The target is a bacterial acylphosphatase, a small enzyme that hydrolyses acyl phosphates. The binder is a 119-residue nanobody, numbered sequentially along its chain rather than by an antibody scheme.

Target sequence: MHIARYFLISGRVQGVGYRYFAMRAANHYQLSGYVRNLISGQVEIIVEGQREAIEGFKKELAAGPYHAQVVQLEEKVLEISGRYQGFRIDY

Starting nanobody: QVQLVESGGGLVQAGGSLRLSCTASGRTYSIHNYAWFRQAPGKEREFLATVRVRDGNTYYMDSVKGRFTISRDKGKNTVYLQMDSLKPEDTAVYYCTAKPAKMRILRYWGQGTQVTVSS

Backbone model:
């Protein structure tokens, strides 16, 4: 079942390799979408793909790379758009 | 289930200090980190600082770095936020939070304590 999700990550999550970590995880789970840093210090992620893959991806996001400290992961349901080809870092 | 109770909020003049306390109680779970958030009227909730339980490592957002200090008392399951050089813009409800170590991305939240900084 294809679904879409928005994630907002708070904590020590910028400048610690989080965006690259997220891209590697998304590629592993064959998800499309993007990751970007927000001015607020949070990281924003949109993904589209299989429900089970997104659940695995979410667990990776909550753990984060070695130097990150993930304090909060917020999730919102989105309508699937089908507009993403692969997963990219959006600057 | 972890219950978090904040205390130490109140009214203080700009330039002053407050120390917030938060005691964790209930069934004891391994805690990965404690974090403080705040929410000013009409604004979104803002992450401020975190401490990782296993090694005591701390991290601060730039807005509070150098003025606020997060610490904990391991023996009492208590976390603190020392707030110095307070400004009127620090006026908000302050929330203590905790993330369990093992099973979920869930975060437990306290009820909040009001801090009001007058000019």
């Amino acid at each position: 079942m294809h679904i879409a999700r928005y994630f907002l990550i708070s904590g020590r999550v910028q400048g610690v390799g989080y965006r690259y970590f997220a891209m590697r995880a998304a590629n592993h789970y064959q998800l499309s979408g993007y990751v970007r840093n927000l001015i607020s210090g949070q990281v924003e992620i949109i993904v589209e793909g299989q429900r089970e893959a997104i659940e695995g991806f979410k667990k990776e996001l909550a753990a984060g790379p070695y130097h990150a400290q993930v304090v909060q992961l917020e999730e919102k349901v989105l309508e699937i758009s089908g507009r993403y080809q692969g997963f990219r870092i959006d600057y | 289930q972890v219950q978090l109770v904040e205390s130490g909020g109140g009214l203080v003049q700009a330039g002053g200090s407050l120390r917030l306390s938060c005691t964790a109680s209930g069934r004891t779970y391994s805690i990965h980190n404690y974090a403080w958030f705040r929410q000013a009227p009409g604004k979104e909730r803002e992450f401020l600082a975190t401490v990782r339980v296993r090694d005591g490592n701390t991290y601060y957002m730039d807005s509070v770095k150098g003025r606020f200090t997060i610490s904990r008392d391991k023996g009492k399951n208590t976390v603190y936020l020392q707030m110095d050089s307070l400004k009127p813009e620090d006026t908000a409800v302050y929330y203590c939070t905790a993330k369990p170590a093992k099973m979920r991305i869930l975060r437990y939240w306290g009820q909040g304590t009001q801090v009001t900084v007058s000019s």

The site spans a target helix bearing K59, A62 and A63, the loop through Y66, the strand from Q69 to L73, and nearby G11, R12 and S40. Every structure and binding outcome here was computed, and none was measured. Each candidate was a single edit to the parent, the best design at that point.

## Candidate 1: N33Y

N33Y replaced a small amide in CDR1 with a phenol ring. The starting design had no reliable placement on the target, so N33 had no known partners. Benchmarked against the parent, the variant ranked lower for predicted binding. It too lacked a dependable pose, leaving the loss unexplained.

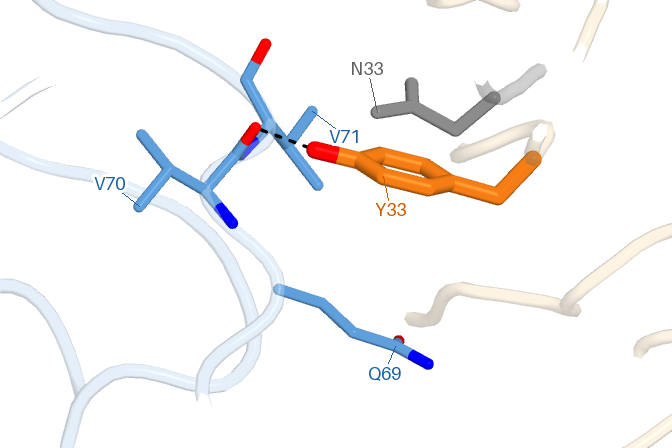
N33Y near target Q69, V70 and V71, with the old side chain gray, the new one orange and target residues blue. Dashes in these pictures mark polar contacts in a single prediction; a bond that most other predictions lack is treated as absent in the text.

## Candidate 2: T50A

T50A trimmed a CDR2 threonine, whose contacts were also unknown, to a methyl group. After this edit, the binder was predicted to bind more loosely. Its position on the target stayed uncertain.

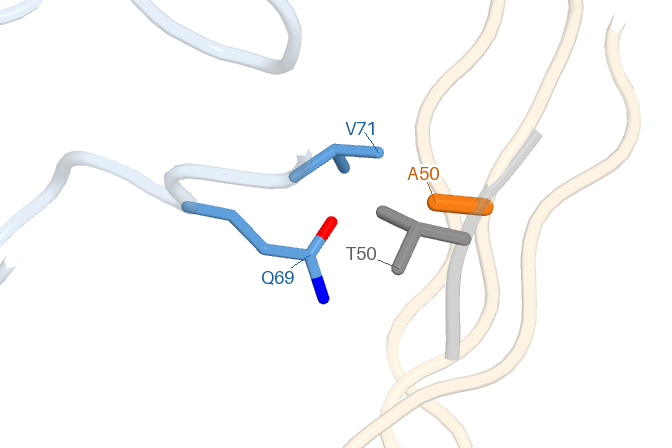
T50A with target Q69 and V71.

## Candidate 3: N33E

N33E lengthened the unplaced CDR1 asparagine and gave it a negative charge. The computed result was a loss in affinity, again without a trustworthy pose. Neither a ring nor an acid had improved on asparagine.

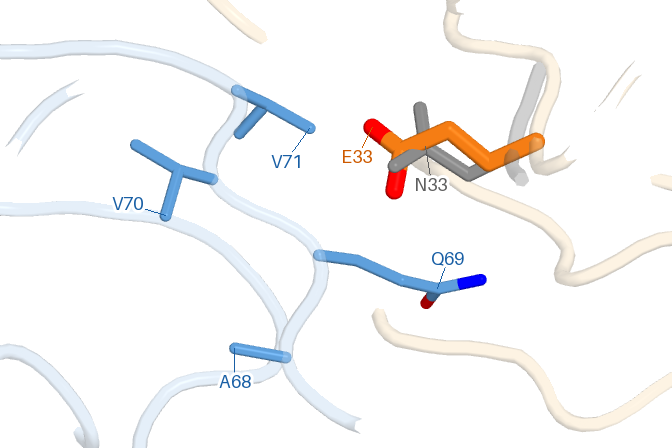
N33E with target A68 through V71, the old binder overlaid on the new pose.

## Candidate 4: Y59H

Y59H put a smaller, more polar ring in place of a CDR2 tyrosine with no established partners. The variant ranked below the parent for predicted binding. The complex was too uncertain to show why.

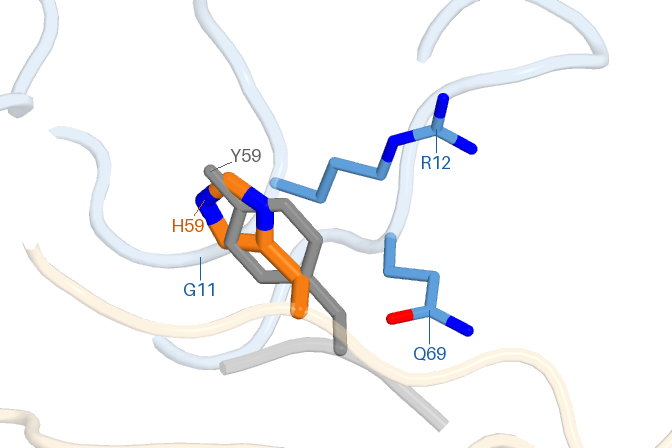
Y59H with target G11, R12 and Q69.

## Candidate 5: N57G

N57G removed a CDR2 side chain that could not yet be located against the target. Afterwards the binder was expected to hold more loosely. Glycine may have made the loop too flexible, but there was no settled pose to check this against.

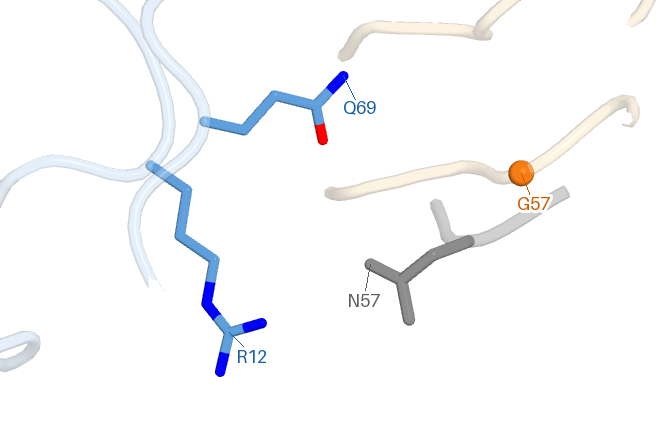
N57G with target R12 and Q69.

## Candidate 6: A35S

A35S added a hydroxyl at the end of CDR1, where the alanine's contacts were undefined. Modelled against the target, the variant lost affinity. Its placement remained unresolved.

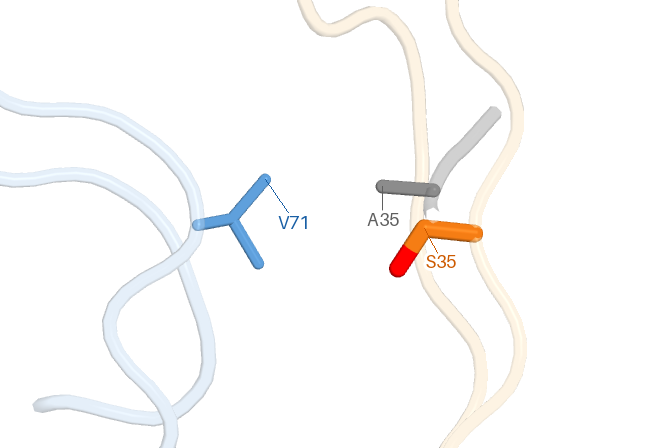
A35S with target V71.

## Candidate 7: Y59Q

Y59Q exchanged the CDR2 tyrosine, still without assignable contacts, for a flexible amide. The variant ranked lower than the parent for computed binding. No credible pose emerged, and the starting design remained the parent.

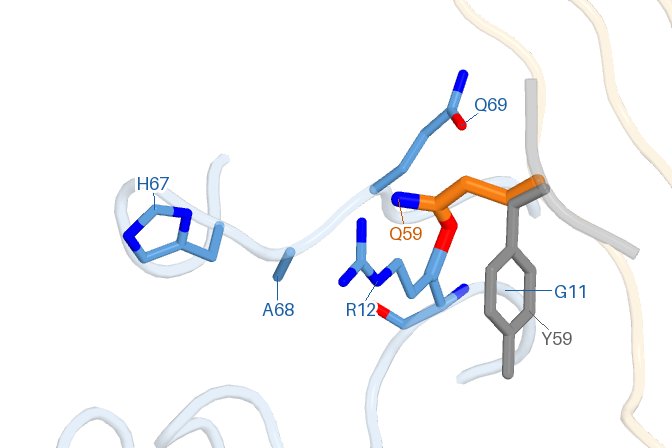
Y59Q with target G11, R12, H67, A68 and Q69.

## Candidate 8: I105F

I105F replaced a branched aliphatic side chain in CDR3 with an aromatic ring. The isoleucine had no defined contacts. After I105F, the binder was predicted to bind far more tightly, and it became the parent.

The complex now had a confident pose, with F105 lying against K58, K59 and A62 on the target helix. Lysine stems and an alanine methyl offer a nonpolar surface, which phenylalanine plausibly reached better than the shorter isoleucine.

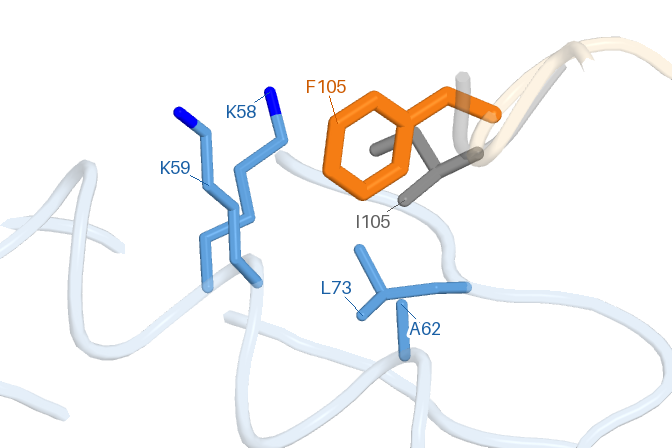
I105F with target K58, K59, A62 and L73.

## Candidate 9: Y59N

Y59N substituted a short amide for the CDR2 tyrosine, which in the new parent rested on target G11 and R12. The prediction was a large loss in affinity, and the pose became unreliable again. A broad ring can cover a glycine and lie along an arginine, and asparagine was probably too small to do so.

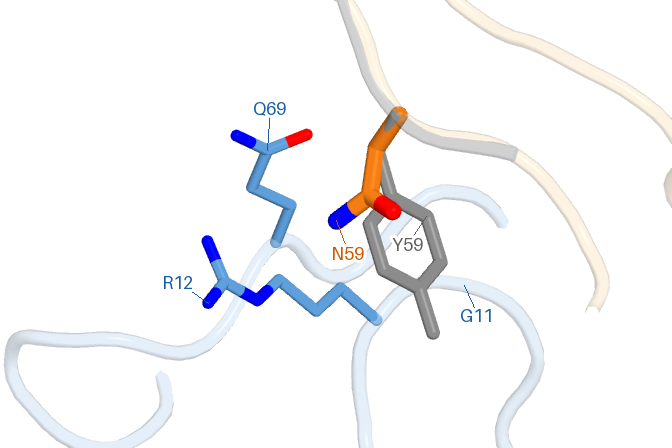
Y59N with target G11, R12 and Q69, the variant overlaid on the earlier pose.

## Candidate 10: R107F

R107F swapped a CDR3 cation for a hydrophobic ring. The arginine had touched target V71 and hydrogen-bonded to its backbone. Compared with the parent, the variant ranked higher for predicted binding and was carried forward.

The pose shifted, and F107 settled against target A62, V70, V71 and Q72. Binder A35 and T50 gained contact with target V71 and Q69 respectively, while binder K99 gained a hydrogen bond to the backbone of target A62. In exchange, binder R104 left target K59 and A62, and F105 left target K58. Removing a long, charged side chain from this largely nonpolar patch may have let the binder seat better.

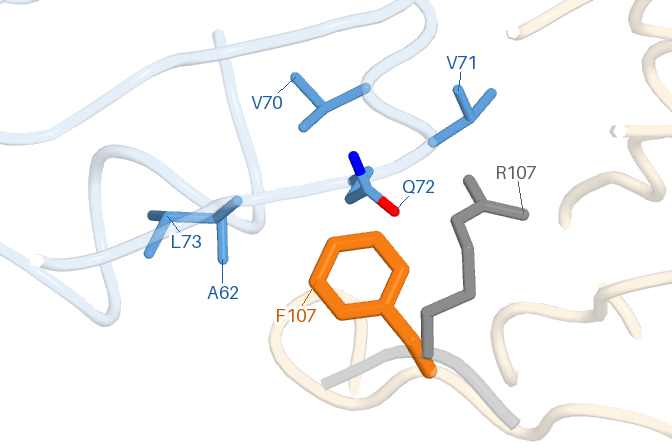
R107F with target A62 and V70 through L73, the old binder overlaid on the new pose.

## Candidate 11: V51A

V51A shortened a CDR2 valine that only grazed target Q69. The binder was predicted to bind about as before, and the edit was not kept. A51 made no persistent target contact. Binder N33 gained a hydrogen bond to target Q69, while binder R104 lost one to the backbone of target A63. The valine's own contact apparently mattered little.

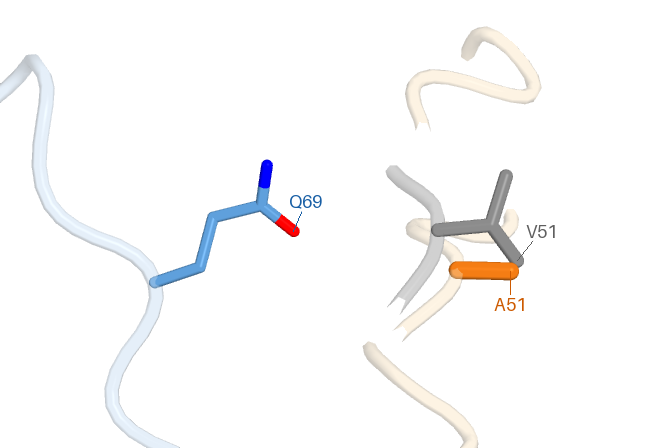
V51A with target Q69.

## Candidate 12: K99Y

K99Y placed a ring where a CDR3 lysine had hydrogen-bonded to the backbone of target A62 and V70. The computed affinity fell sharply, and the binder could no longer be placed with confidence. Lysine's slender chain and amine can reach two backbone carbonyls at once, a bridge that rigid, bulky tyrosine probably could not reproduce.

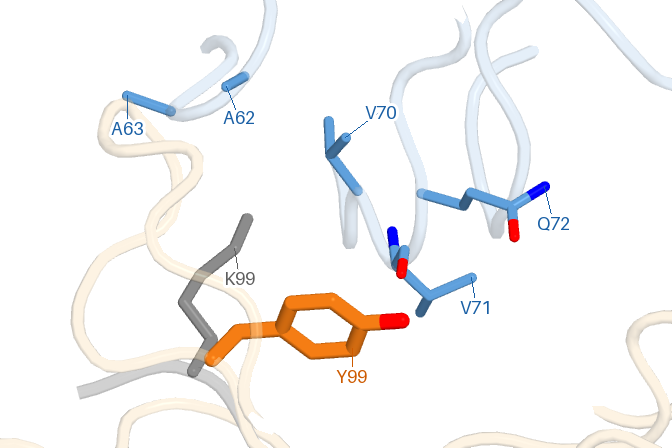
K99Y with target A62, A63, V70, V71 and Q72, the variant overlaid on the earlier pose.

## Candidate 13: Y59D

Y59D introduced an acid in place of the CDR2 tyrosine that lay against target R12. The variant ranked far below the parent for predicted binding.

D59 still touched R12, but no salt bridge appeared. Binder R52 came close to that like-charged arginine, while also touching target Q69 and hydrogen-bonding to the backbone of target H67. Binder W109 lost contact with target Q72. Repulsion may have contributed, but the predicted losses with histidine, glutamine and asparagine pointed to a shared cause, the missing tyrosine ring.

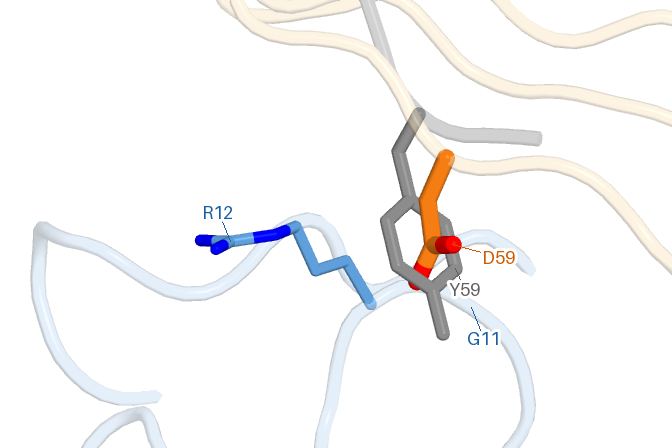
Y59D with target G11 and R12.

## Candidate 14: F107K

F107K put a positive charge where the CDR3 phenylalanine contacted target A62, V70, V71 and Q72. After the edit, the binder was expected to bind far more loosely, and it had no dependable pose. Like the earlier arginine, lysine probably suited this patch poorly, perhaps because its charge was costly to bury or sat too near binder K99.

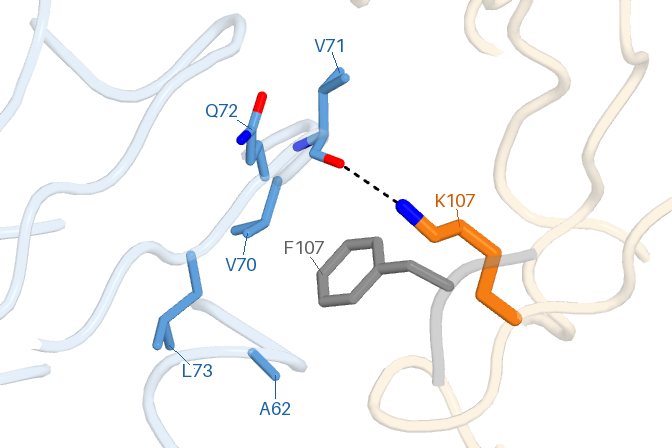
F107K with target A62 and V70 through L73.

## Candidate 15: F105L

F105L exchanged the CDR3 ring resting on target K59 for an aliphatic side chain. Predicted affinity was essentially unchanged, so the parent stayed.

L105 touched both K58 and K59 of the target. Binder N33 gained a hydrogen bond to the backbone of target V70, and binder F37 and F107 reached target S10 and L73 respectively. F107 left target A62, and binder R104 lost its hydrogen bond to target A63. Aromaticity thus seemed unnecessary. Isoleucine's poorer showing, in an earlier parent, may have reflected its branching next to the backbone.

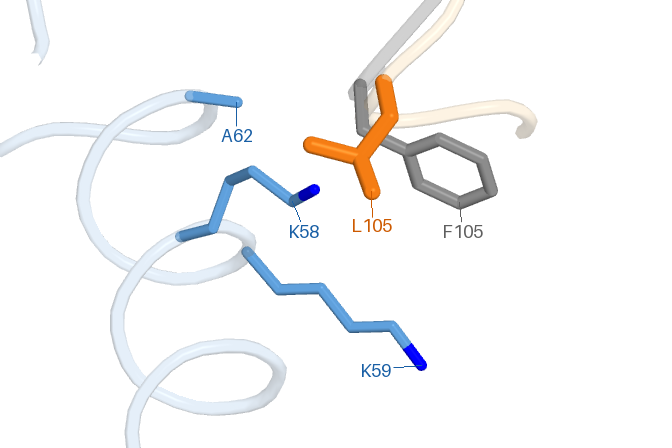
F105L with target K58, K59 and A62, the old binder overlaid on the new pose.

## Candidate 16: F107S

F107S reduced the CDR3 ring contacting target A62 and V70 through Q72 to a small, polar side chain. The variant ranked about level with the parent for modelled binding and was not adopted.

S107 hydrogen-bonded to target Q72 and the backbone of V71. Binder N33 bonded to the backbone of target V70, binder F37 moved from target Q72 to S10, F105 regained target K58, and binder R104 let go of target A63. Hydrogen bonds apparently could stand in for the ring's packing. The earlier gain from R107F may therefore have owed much to removing arginine.

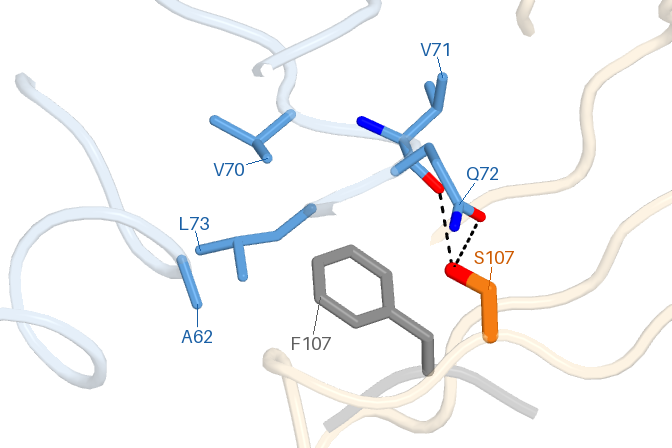
F107S with target A62 and V70 through L73.

## Candidate 17: V51P

V51P put proline at the CDR2 position that lightly brushed target Q69. The binder was predicted to bind much more loosely, and its placement became uncertain. Since alanine had been tolerated, the probable cause lay in the backbone. Proline lacks an amide hydrogen and could have distorted the strand leading into the loop.

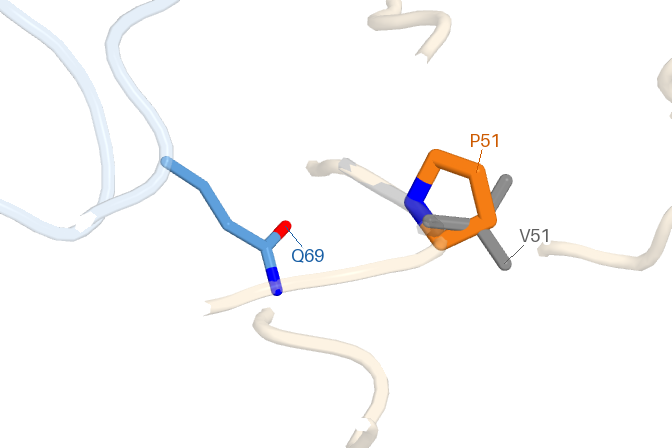
V51P with target Q69, the variant overlaid on the earlier pose.

## Candidate 18: F105Y

F105Y added a hydroxyl to the CDR3 ring lying on target K59. The calculation showed no appreciable change in predicted affinity, and the parent was retained. Y105 kept the K59 contact, and its hydroxyl found no evident partner.

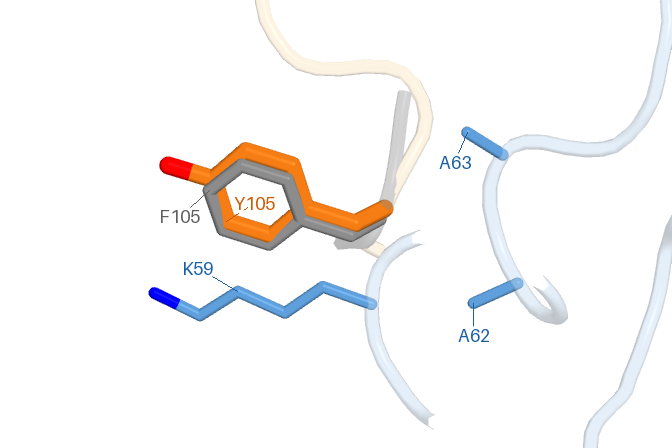
F105Y with target K59, A62 and A63.

## The resulting design

The best design was candidate 10, carrying I105F and R107F. Its predicted binding was far better than that of the start, although the modelled interface was only moderately confident.

Final sequence: QVQLVESGGGLVQAGGSLRLSCTASGRTYSIHNYAWFRQAPGKEREFLATVRVRDGNTYYMDSVKGRFTISRDKGKNTVYLQMDSLKPEDTAVYYCTAKPAKMRFLFYWGQGTQVTVSS

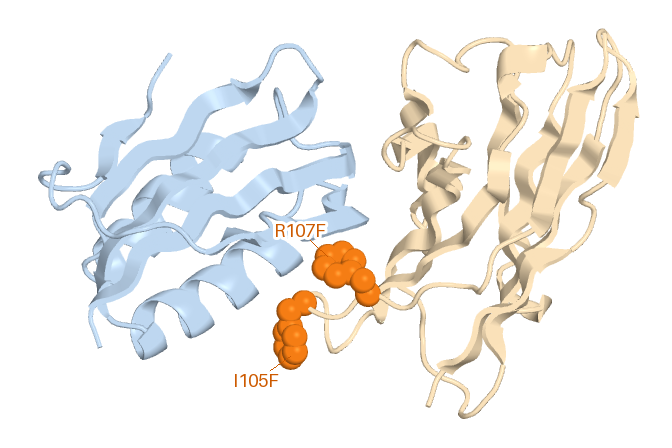
The final complex, with the target pale blue, the binder pale orange and the side chains that differ from the start as orange spheres.

## What the predictions favored

The interface centred on the target strand from Q69 to Q72. Binder A35, F37, F47, T50 and F107 surrounded target V71, while F37, F107 and W109 covered target Q72. Binder N57, R54 and R104 hydrogen-bonded to target Q69, Y66 and the backbone of A63 respectively. The framework aromatics and those two arginines were never edited, so their importance was untested.

The predictions favored phenylalanine, leucine or tyrosine at binder position 105, against the stem of target K59. At binder position 107 they favored an uncharged residue, either phenylalanine for packing or serine for hydrogen bonding. They also favored keeping binder K99 to bridge the backbone of target A62 and V70, and binder Y59 to lie along target R12.

The choices to avoid were isoleucine at 105, arginine or lysine at 107, tyrosine at 99, smaller polar residues at 59, and proline at 51. The edits tried at binder N33, A35, T50 and N57 were also disfavored, though on weaker evidence, since they were made before any reliable pose existed.